# Nanobody variants against an S23 ribosomal protein

The target was the S23 ribosomal protein from Geoalkalibacter.

Target sequence: MEKPHKKLNVWQKAVDLSVDTYRITESFPKSELFGLVSQMRRAAVSVSANIAEGAARTGPKDQLHFLNIARALLSELDTHLEIALRIKFVSGTDAQLVSSLMTDVDRLLYGYMKSVRKLVS

Starting nanobody (numbered sequentially, not by an antibody scheme): QVQLVESGGSLVQPGGSLRLSCAASGRTDIIQLMGWFRQAPGKEREFVAAIDLPSDKPNYADSAKGRFTLSRDNTKNTVYLQMNSLKPDDTAVYYCAALVEWRTKKLSRLIVYWGQGTQVTVSS

Backbone model:
Amino acid sequence: MEKPHKKLNVWQKAVDLSVDTYRITESFPKSELFGLVSQMRRAAVSVSANIAEGAARTGPKDQLHFLNIARALLSELDTHLEIALRIKFVSGTDAQLVSSLMTDVDRLLYGYMKSVRKLVS
Amino acid sequence: QVQLVESGGSLVQPGGSLRLSCAASGRTDIIQLMGWFRQAPGKEREFVAAIDLPSDKPNYADSAKGRFTLSRDNTKNTVYLQMNSLKPDDTAVYYCAALVEWRTKKLSRLIVYWGQGTQVTVSS
């Protein structure tokens, strides 16, 4: 399905983040399928989903609502990644790659939200 | 709400076989993952096996690989754990677990539901 959100750099990067979150959590202990694996995957998928939902809204206040949720989910995922690193479920190399993607998403999200805020009457 | 009822726990001799079942009821349409944990006296609850319901992909703990098999019925509301080549170390209460994703338009939450447990005793 072709939709405007598929042209957004922030959405494309958030999907990449989700894919890499699935990749790095594949090696986690299998008990974590009920724990950190599912929490990280849910958070990552929800970032891109909320960006897409925001892009589908016609009012800038509604758009900002979903983009704020996406930003909060990015912070949640960052927290999960930090925990995973400290308990050694993820390598420093993989954590850095995912952290770099999160930084890119955060920067692009900030810019997108700034442009939407200018439209709020 | 989801309810889980385990059955099939029994006393068996080493080398024996046993099949556990876990029947889910309630909001079974939102279950993402079903599986088994076990807890021996004085030990932490440990993962045994789980099956991803959308994909039917099973995952096994190392202690279970080659000896235990997950399956489910056509309704996908009941999962089975076939346990072969049982050892005294497999003695534990076995708990069924279900991971549920509860979604609203604004939020999602992941909740784990637990059964009451079924005792497996492997006695030499």
């Amino acid at each position: 399905m072709e939709k405007p959100h598929k042209k957004l750099n922030v959405w494309q990067k958030a999907v990449d983040l989700s894919v890499d979150t699935y990749r790095i959590t594949e090696s986690f202990p299998k008990s974590e399928l009920f724990g950190l694996v599912s929490q990280m995957r849910r958070a990552a998928v929800s970032v891109s989903a909320n960006i897409a939902e925001g892009a589908a809204r016609t009012g800038p206040k509604d758009q900002l609502h979903f983009l704020n949720i996406a930003r909060a989910l990015l912070s949640e995922l960052d927290t999960h990644l930090e925990i995973a690193l400290r308990i050694k479920f993820v390598s420093g190399t993989d954590a850095q790659l995912v952290s770099s993607l999160m930084t890119d998403v955060d920067r692009l999200l900030y810019g997108y939200m700034k442009s939407v805020r200018k439209l709020v009457s | 709400q989801v309810q889980l009822v385990e059955s099939g726990g029994s006393l068996v001799q080493p080398g024996g076989s046993l099949r556990l079942s876990c029947a889910a009821s309630g909001r079974t349409d939102i279950i993402q993952l079903m599986g088994w944990f076990r807890q021996a006296p004085g030990k932490e609850r440990e993962f045994v096996a789980a099956i991803d319901l959308p994909s039917d992909k099973p995952n096994y703990a190392d202690s279970a690989k080659g000896r235990f098999t997950l399956s489910r019925d056509n309704t996908k509301n009941t999962v089975y754990l076939q346990m072969n080549s049982l050892k005294p170390d497999d003695t534990a209460v076995y708990y069924c677990a279900a991971l549920v994703e509860w979604r609203t338009k604004k939020l999602s939450r992941l909740i784990v539901y637990w059964g009451q447990g079924t005792q497996v005793t492997v006695s030499s």

No experiment stands behind the structures or binding outcomes described here; all are computed predictions.

## The CDR3 loop and the surface around target Phe34

What the K105R variant did to predicted binding, relative to the starting design, was essentially nothing. Binder residue 105, in CDR3, made no lasting contact with the target as either lysine or arginine, and the change preserved its positive charge. The starting design remained the parent, the best design so far, on which each variant was built.

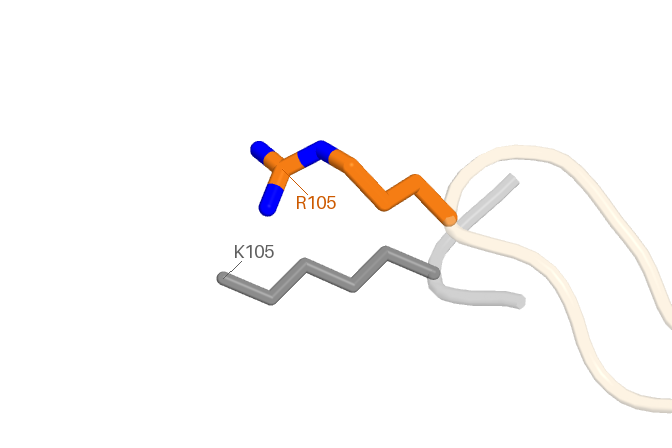
K105R, with the old binder laid onto the new pose and no target residue near enough to draw; close-ups show old side chains in gray, new ones in orange and target residues in blue. Each close-up shows one of several predicted models, with close polar atoms joined by dashes; the discussion ignores those that don't recur across predictions.

For this binder, N59T+L110K greatly hindered predicted binding. In the parent, CDR2 Asn59 lay against target Lys30 and Leu33, while CDR3 Leu110 rested on target Ser38, Gln39 and Arg42. The variant could not be placed reliably on the target and was dropped. A lysine beside Arg42 might be repelled, but neither change was tested alone.

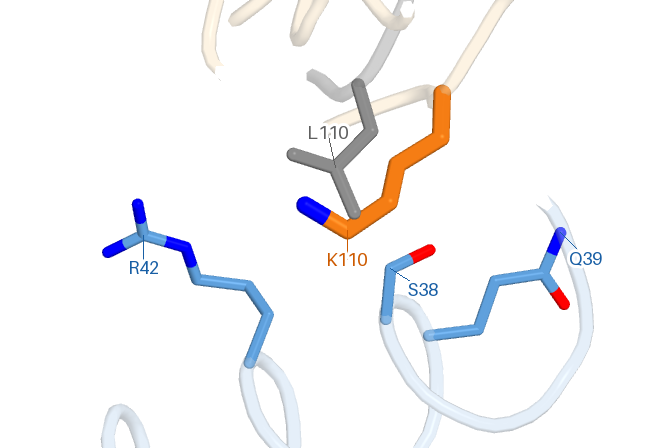
L110K, with target Ser38, Gln39 and Arg42.

Predicted binding strength for the L99N variant seemed far lower than for the parent. CDR3 Leu99 had sat against the ring of target Phe34. Asparagine kept that contact and added a hydrogen bond to target Ser38, so the contacts alone did not explain the loss. Plausibly, a polar amide gave up more by leaving water for this greasy site than the hydrogen bond repaid. Leucine stayed.

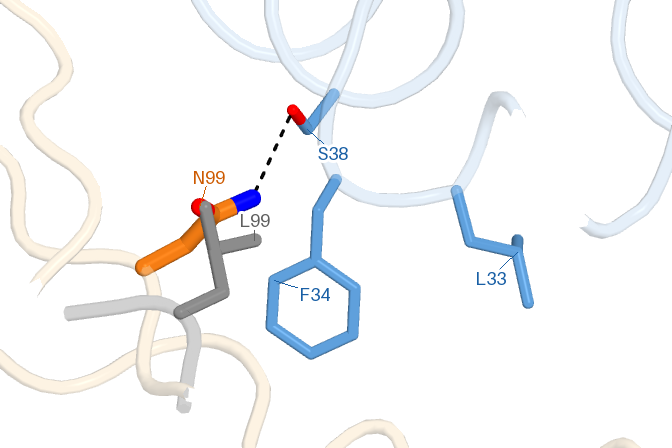
L99N, with target Leu33, Phe34 and Ser38.

In the G35R variant, the modelled bond with the target was much weaker than in the parent. The binder's Gly35, in CDR1, had only grazed target Phe34, and with arginine there no trustworthy binding position emerged. A long, charged side chain probably took up room that the ring needed, and the change was discarded.

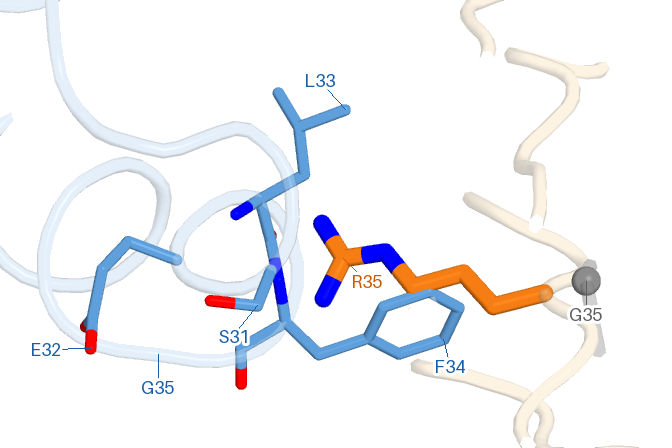
G35R, with the variant laid onto the earlier design's pose, beside target Ser31, Glu32, Leu33, Phe34 and Gly35.

Following L99A+L110K, the binder was predicted to bind far more weakly. Alanine shortened the side chain that had met target Phe34, and lysine again replaced the leucine next to target Arg42. No dependable model of the complex resulted, so the parent stood. Both variants carrying L110K had fared badly, although each had another change that could have been responsible.

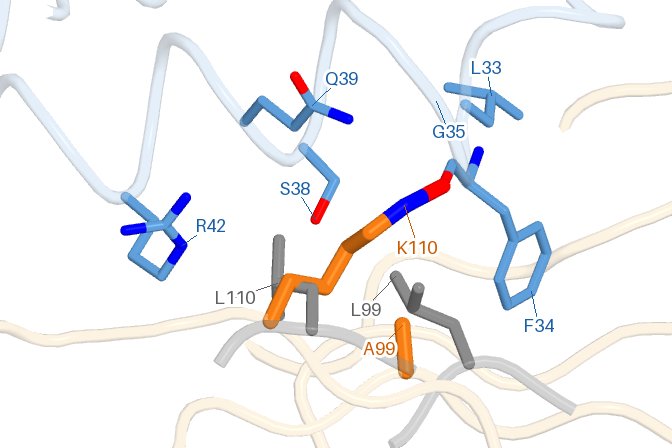
L99A+L110K, with target residues including Phe34, Ser38, Gln39 and Arg42.

## CDR3 near target Asn50 and His65

The K106G variant's predicted grip on the target was tighter than before. CDR3 Lys106 had only brushed target His65 and Ile69. With glycine there, the backbone formed a hydrogen bond to target Asn50, and the backbone of binder Lys105 gained one to His65. Glycine has no side chain and can adopt unusual backbone angles, which probably let the loop settle closer to the target. This variant became the parent.

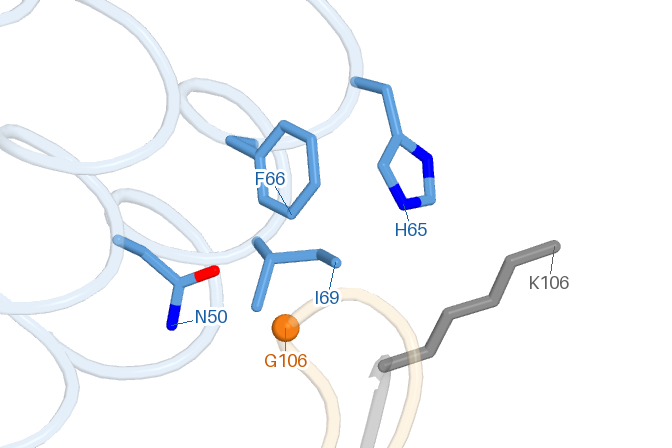
K106G, with target Asn50, His65, Phe66 and Ile69.

## The contacts around target Lys30, Phe34 and Arg42

The N59V variant did essentially nothing to predicted binding relative to the new parent. Valine kept Asn59's contact with target Lys30 and Leu33 but could not supply its hydrogen bond to Lys30. That lysine instead formed a hydrogen bond with the backbone of binder Tyr60 and a salt bridge with binder Asp62, while coming near the like charge of binder Lys65. Binder Lys57 lost its salt bridge to target Glu26. These gains and losses may have cancelled, and asparagine was retained.

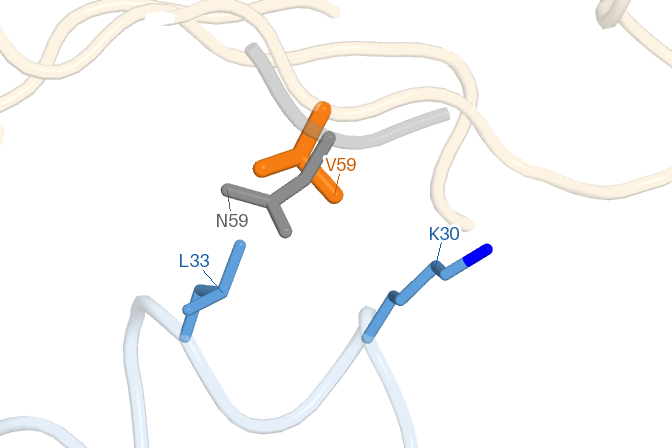
N59V, with target Lys30 and Leu33.

For this binder, L99M was predicted to be binding-neutral. Methionine met target Phe34 as leucine had, and also reached target Ser38. Set beside L99N, this suggested that binder position 99 needed a nonpolar side chain of roughly this size, with some freedom of shape. The parent kept its leucine.

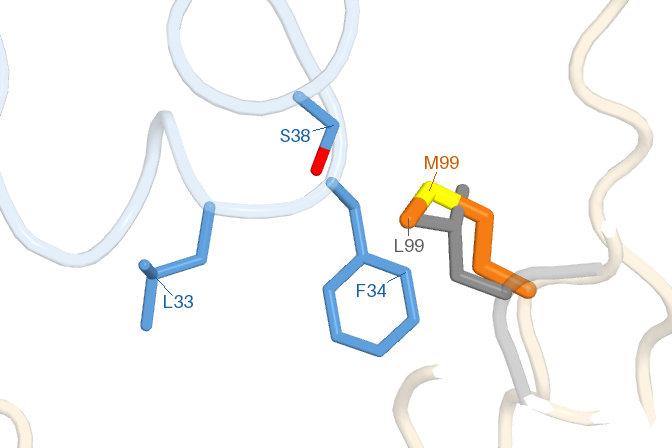
L99M, with target Leu33, Phe34 and Ser38.

Computed binding strength for the A98Y+L110T variant seemed lower than for the parent. CDR3 residue 98 made only glancing contact with target Phe34 as either alanine or tyrosine. Thr110 stayed against target Arg42 and hydrogen-bonded to Gln39, but gave up leucine's snug contact with Ser38 and Gln39. Either that smaller nonpolar surface or the tyrosine's bulk could have been costly, and neither change was kept.

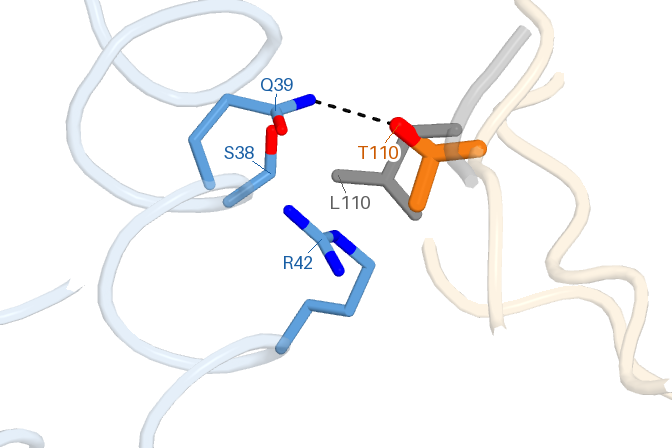
L110T, with target Ser38, Gln39 and Arg42.

In the S108K+R109Y variant, the predicted bond with the target was weaker than in the parent. CDR3 Ser108 had touched and hydrogen-bonded to target Arg42. Lysine still touched it and bonded through its backbone, but brought a positive side chain to a positive patch. Binder residue 109 only skimmed Arg42 in either form. The links from binder Lys57 to target Glu26 and from binder Lys105 to target His65 also vanished, hinting at a wider shift. The pair was set aside.

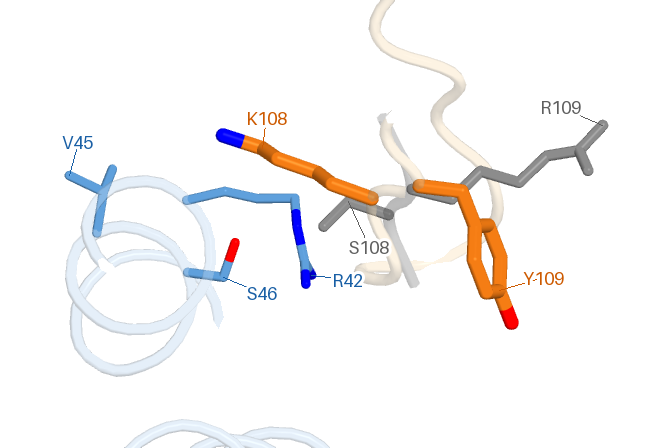
S108K+R109Y, with target Arg42, Val45 and Ser46.

## CDR3 along target Ser46, Asp62 and His65

Following G106L, the binder was expected to bind more weakly. Leucine leaned on target His65, but the backbone hydrogen bond to target Asn50 disappeared. So did binder Lys105's bond to His65, binder Leu107's contact with target Ile69 and binder Lys57's salt bridge to target Glu26. Like the original lysine, leucine appeared to keep the loop from seating closely, and glycine stayed.

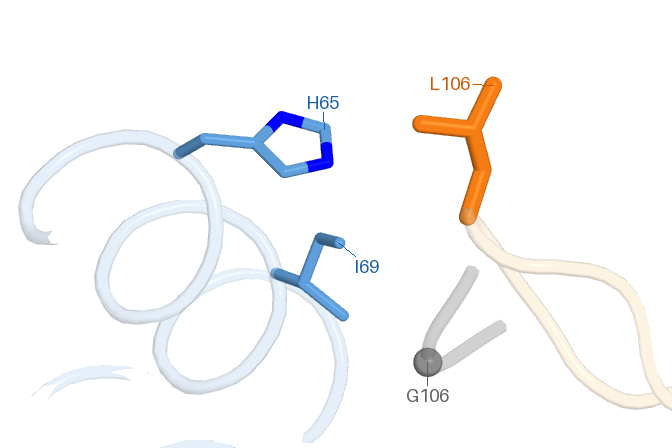
G106L, with the old binder laid onto the new pose, beside target His65 and Ile69.

The D52E+K105R variant's modelled grip on the target was tighter than before. Arg105 kept the backbone hydrogen bond to target His65 and added a salt bridge to target Asp62, despite lying near the positive target Arg57. In CDR2, Asp52 had made no lasting contact, whereas the longer glutamate just reached target Leu33 and Arg41. Framework Phe47 of the binder also gained contact with target Phe34.

K105R alone had been neutral earlier, but that was before Gly106, when residue 105 had no hold on the target. The reseated loop may have let arginine become useful, although a contribution from Glu52 could not be excluded. Both changes entered the new parent.

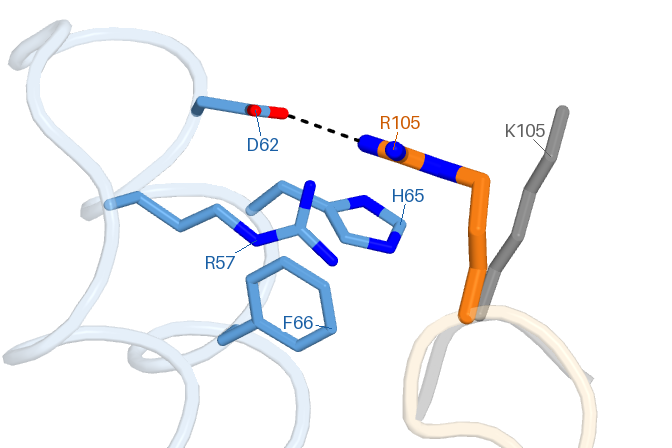
K105R, with target Arg57, Asp62, His65 and Phe66.

What the R105I+R109W variant did to predicted binding was reduce it. Binder Ile105 rested on target Phe66 and avoided the charge repulsion from target Arg57, but lost the salt bridge to Asp62 and the backbone bond to His65. Binder Trp109 engaged target Arg42 no more than arginine had, and binder Ser108 lost its hydrogen bond to that residue. The missing polar links offered a plausible explanation, though the two changes could not be separated. Neither was carried forward.

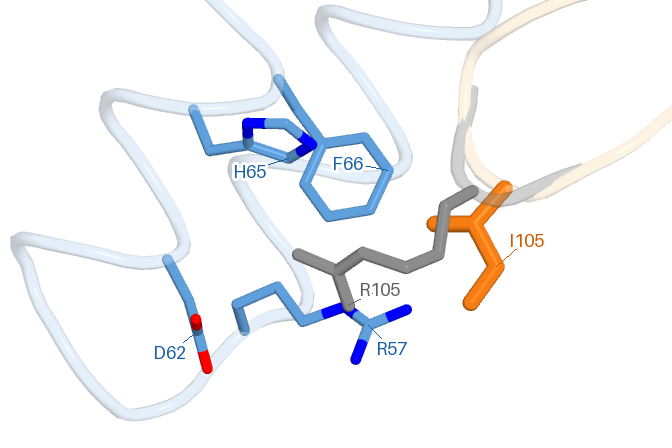
R105I, with target Arg57, Asp62, His65 and Phe66.

For this binder, P58T+R103P hindered computed binding. CDR2 residue 58 stayed clear of the target in both forms. CDR3 Arg103 had hydrogen-bonded to target Ser46, a contact that proline did not replace. Binder Arg105 and Leu107 now met target Phe66 and Leu73, respectively, but Arg105 lost its bond to target His65 and binder Phe47 left target Phe34. Removing one proline and adding another could have reshaped either loop, and the parent was retained.

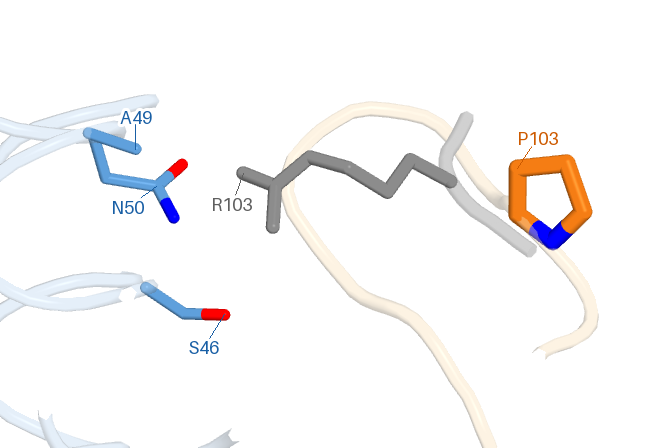
R103P, with target Ser46, Ala49 and Asn50.

## The binder residues facing target Phe34, Arg42 and His65

Predicted binding strength for the A97M+S108D variant seemed far below the parent's. Binder Ser108 had hydrogen-bonded to target Arg42 and Ser46; aspartate kept the bond to Ser46 and formed a salt bridge with Arg42, an apparently good match. At the base of CDR3, Met97 touched target Phe34 as alanine had, but binder Val112 lost contact with the ring. Methionine may have crowded that site, though aspartate's own effect remained unknown. Both were dropped.

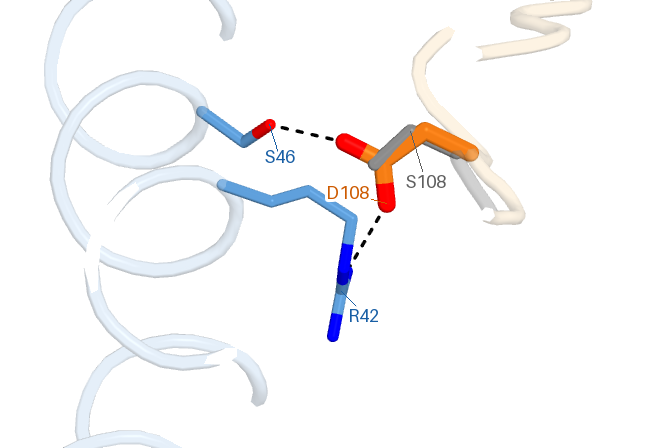
S108D, with target Arg42 and Ser46.

In the G35L variant, the modelled bond with the target was far weaker than in the parent. Binder Leu35 pressed directly on target Phe34, which glycine had hardly reached, but binder Phe47, Ala50 and Ala97 all lost contact with the ring. Since charged arginine and nonpolar leucine had both been very costly here, size was the likely problem: glycine seemed to leave the hollow that Phe34 occupied. It was kept.

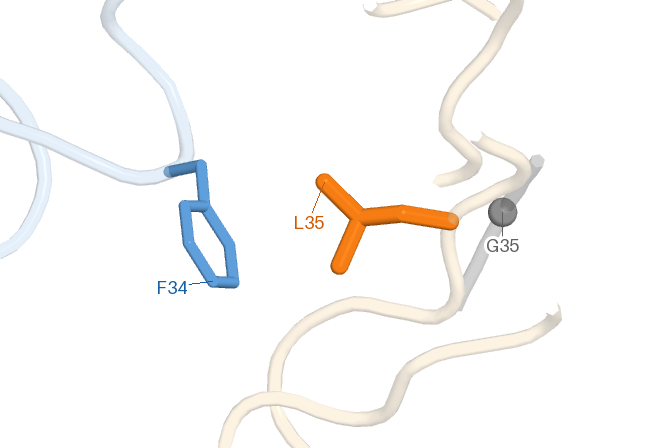
G35L, with target Phe34.

Following S108L+L110V, the binder was predicted to bind much more weakly. Leu108 touched target Arg42 but lacked serine's hydrogen bonds to Arg42 and Ser46. The shorter Val110 also touched Arg42 but no longer reached target Ser38 or Gln39. Farther away, binder Phe47 parted from target Phe34, and binder Arg105 lost both its salt bridge to target Asp62 and its proximity to Arg57. Either change could have unsettled CDR3, and neither was adopted.

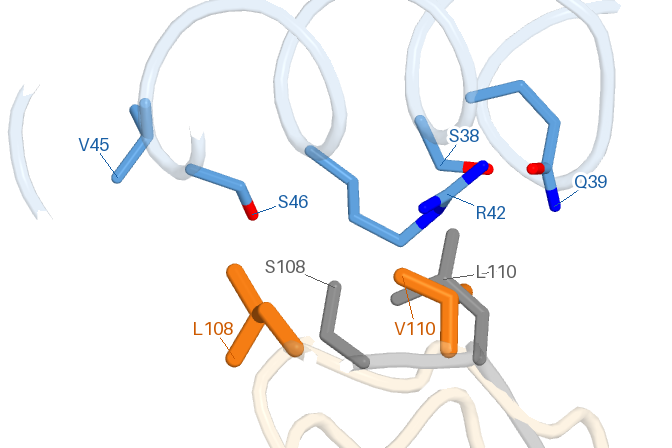
S108L+L110V, with target Ser38, Gln39, Arg42, Val45 and Ser46.

The G106Y variant's computed grip on the target was far looser than before. As with leucine, the new side chain lay against target His65 while the backbone bond to target Asn50 was lost. Binder Glu101 gained contact with target Arg42, but binder Leu107 left target Ile69 and binder Phe47 left target Phe34. Lysine, leucine and tyrosine had now all trailed glycine, suggesting that the loop fitted best without a side chain here. The parent stood.

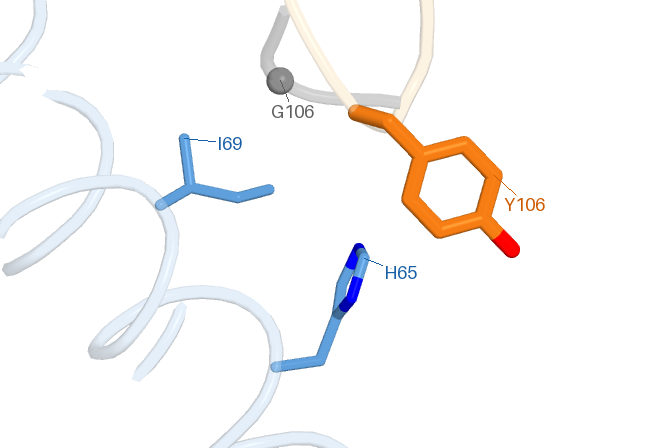
G106Y, with the old binder laid onto the new pose, beside target His65 and Ile69.

## What this target wants from a binder

The best design carried D52E+K105R+K106G. It was predicted to bind far better than the starting nanobody, and its interface was modelled with confidence.

Final sequence: QVQLVESGGSLVQPGGSLRLSCAASGRTDIIQLMGWFRQAPGKEREFVAAIELPSDKPNYADSAKGRFTLSRDNTKNTVYLQMNSLKPDDTAVYYCAALVEWRTRGLSRLIVYWGQGTQVTVSS

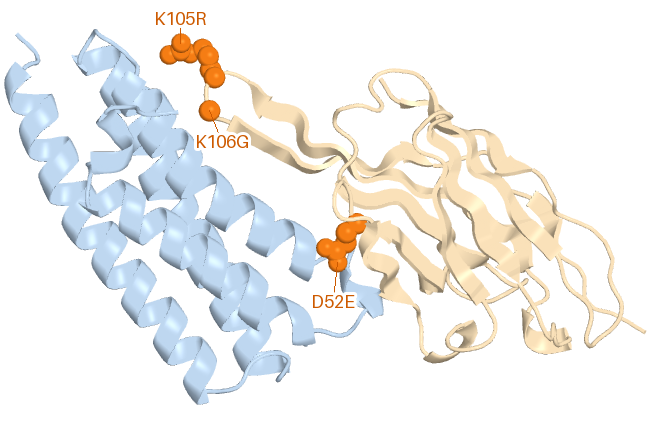
The whole final complex, with the target in pale blue, the binder in pale orange and the side chains that differ from the start as orange spheres.

The predictions favored a roomy, nonpolar pocket for target Phe34, lined by binder Leu33, Phe37, Phe47, Ala50, Ala97, Leu99 and Val112. They favored glycine at binder position 35 and leucine or methionine at 99. Bulk at 35 and a polar amide at 99 were the clearest things to avoid, and enlarging Ala97 was suspect.

Along CDR3, they favored glycine at 106, with the loop's backbone bonded to target Asn50 and His65, and Leu107 against target Ile69. The best design also had Arg103 bonded to target Ser46 and Arg105 paired with target Asp62, the latter introduced together with Glu52. Around target Arg42, the preferred arrangement was a small, polar Ser108 and a nonpolar Leu110 that also covered target Ser38 and Gln39. Every variant that replaced either was predicted to bind worse, though each carried two changes. Near target Lys30, binder position 59 accepted asparagine or valine.

Overall, the predictions favored leaving room for the target and preserving the existing fit. A new hydrogen bond, salt bridge or nonpolar contact was not enough by itself, since each appeared in variants expected to bind much more weakly.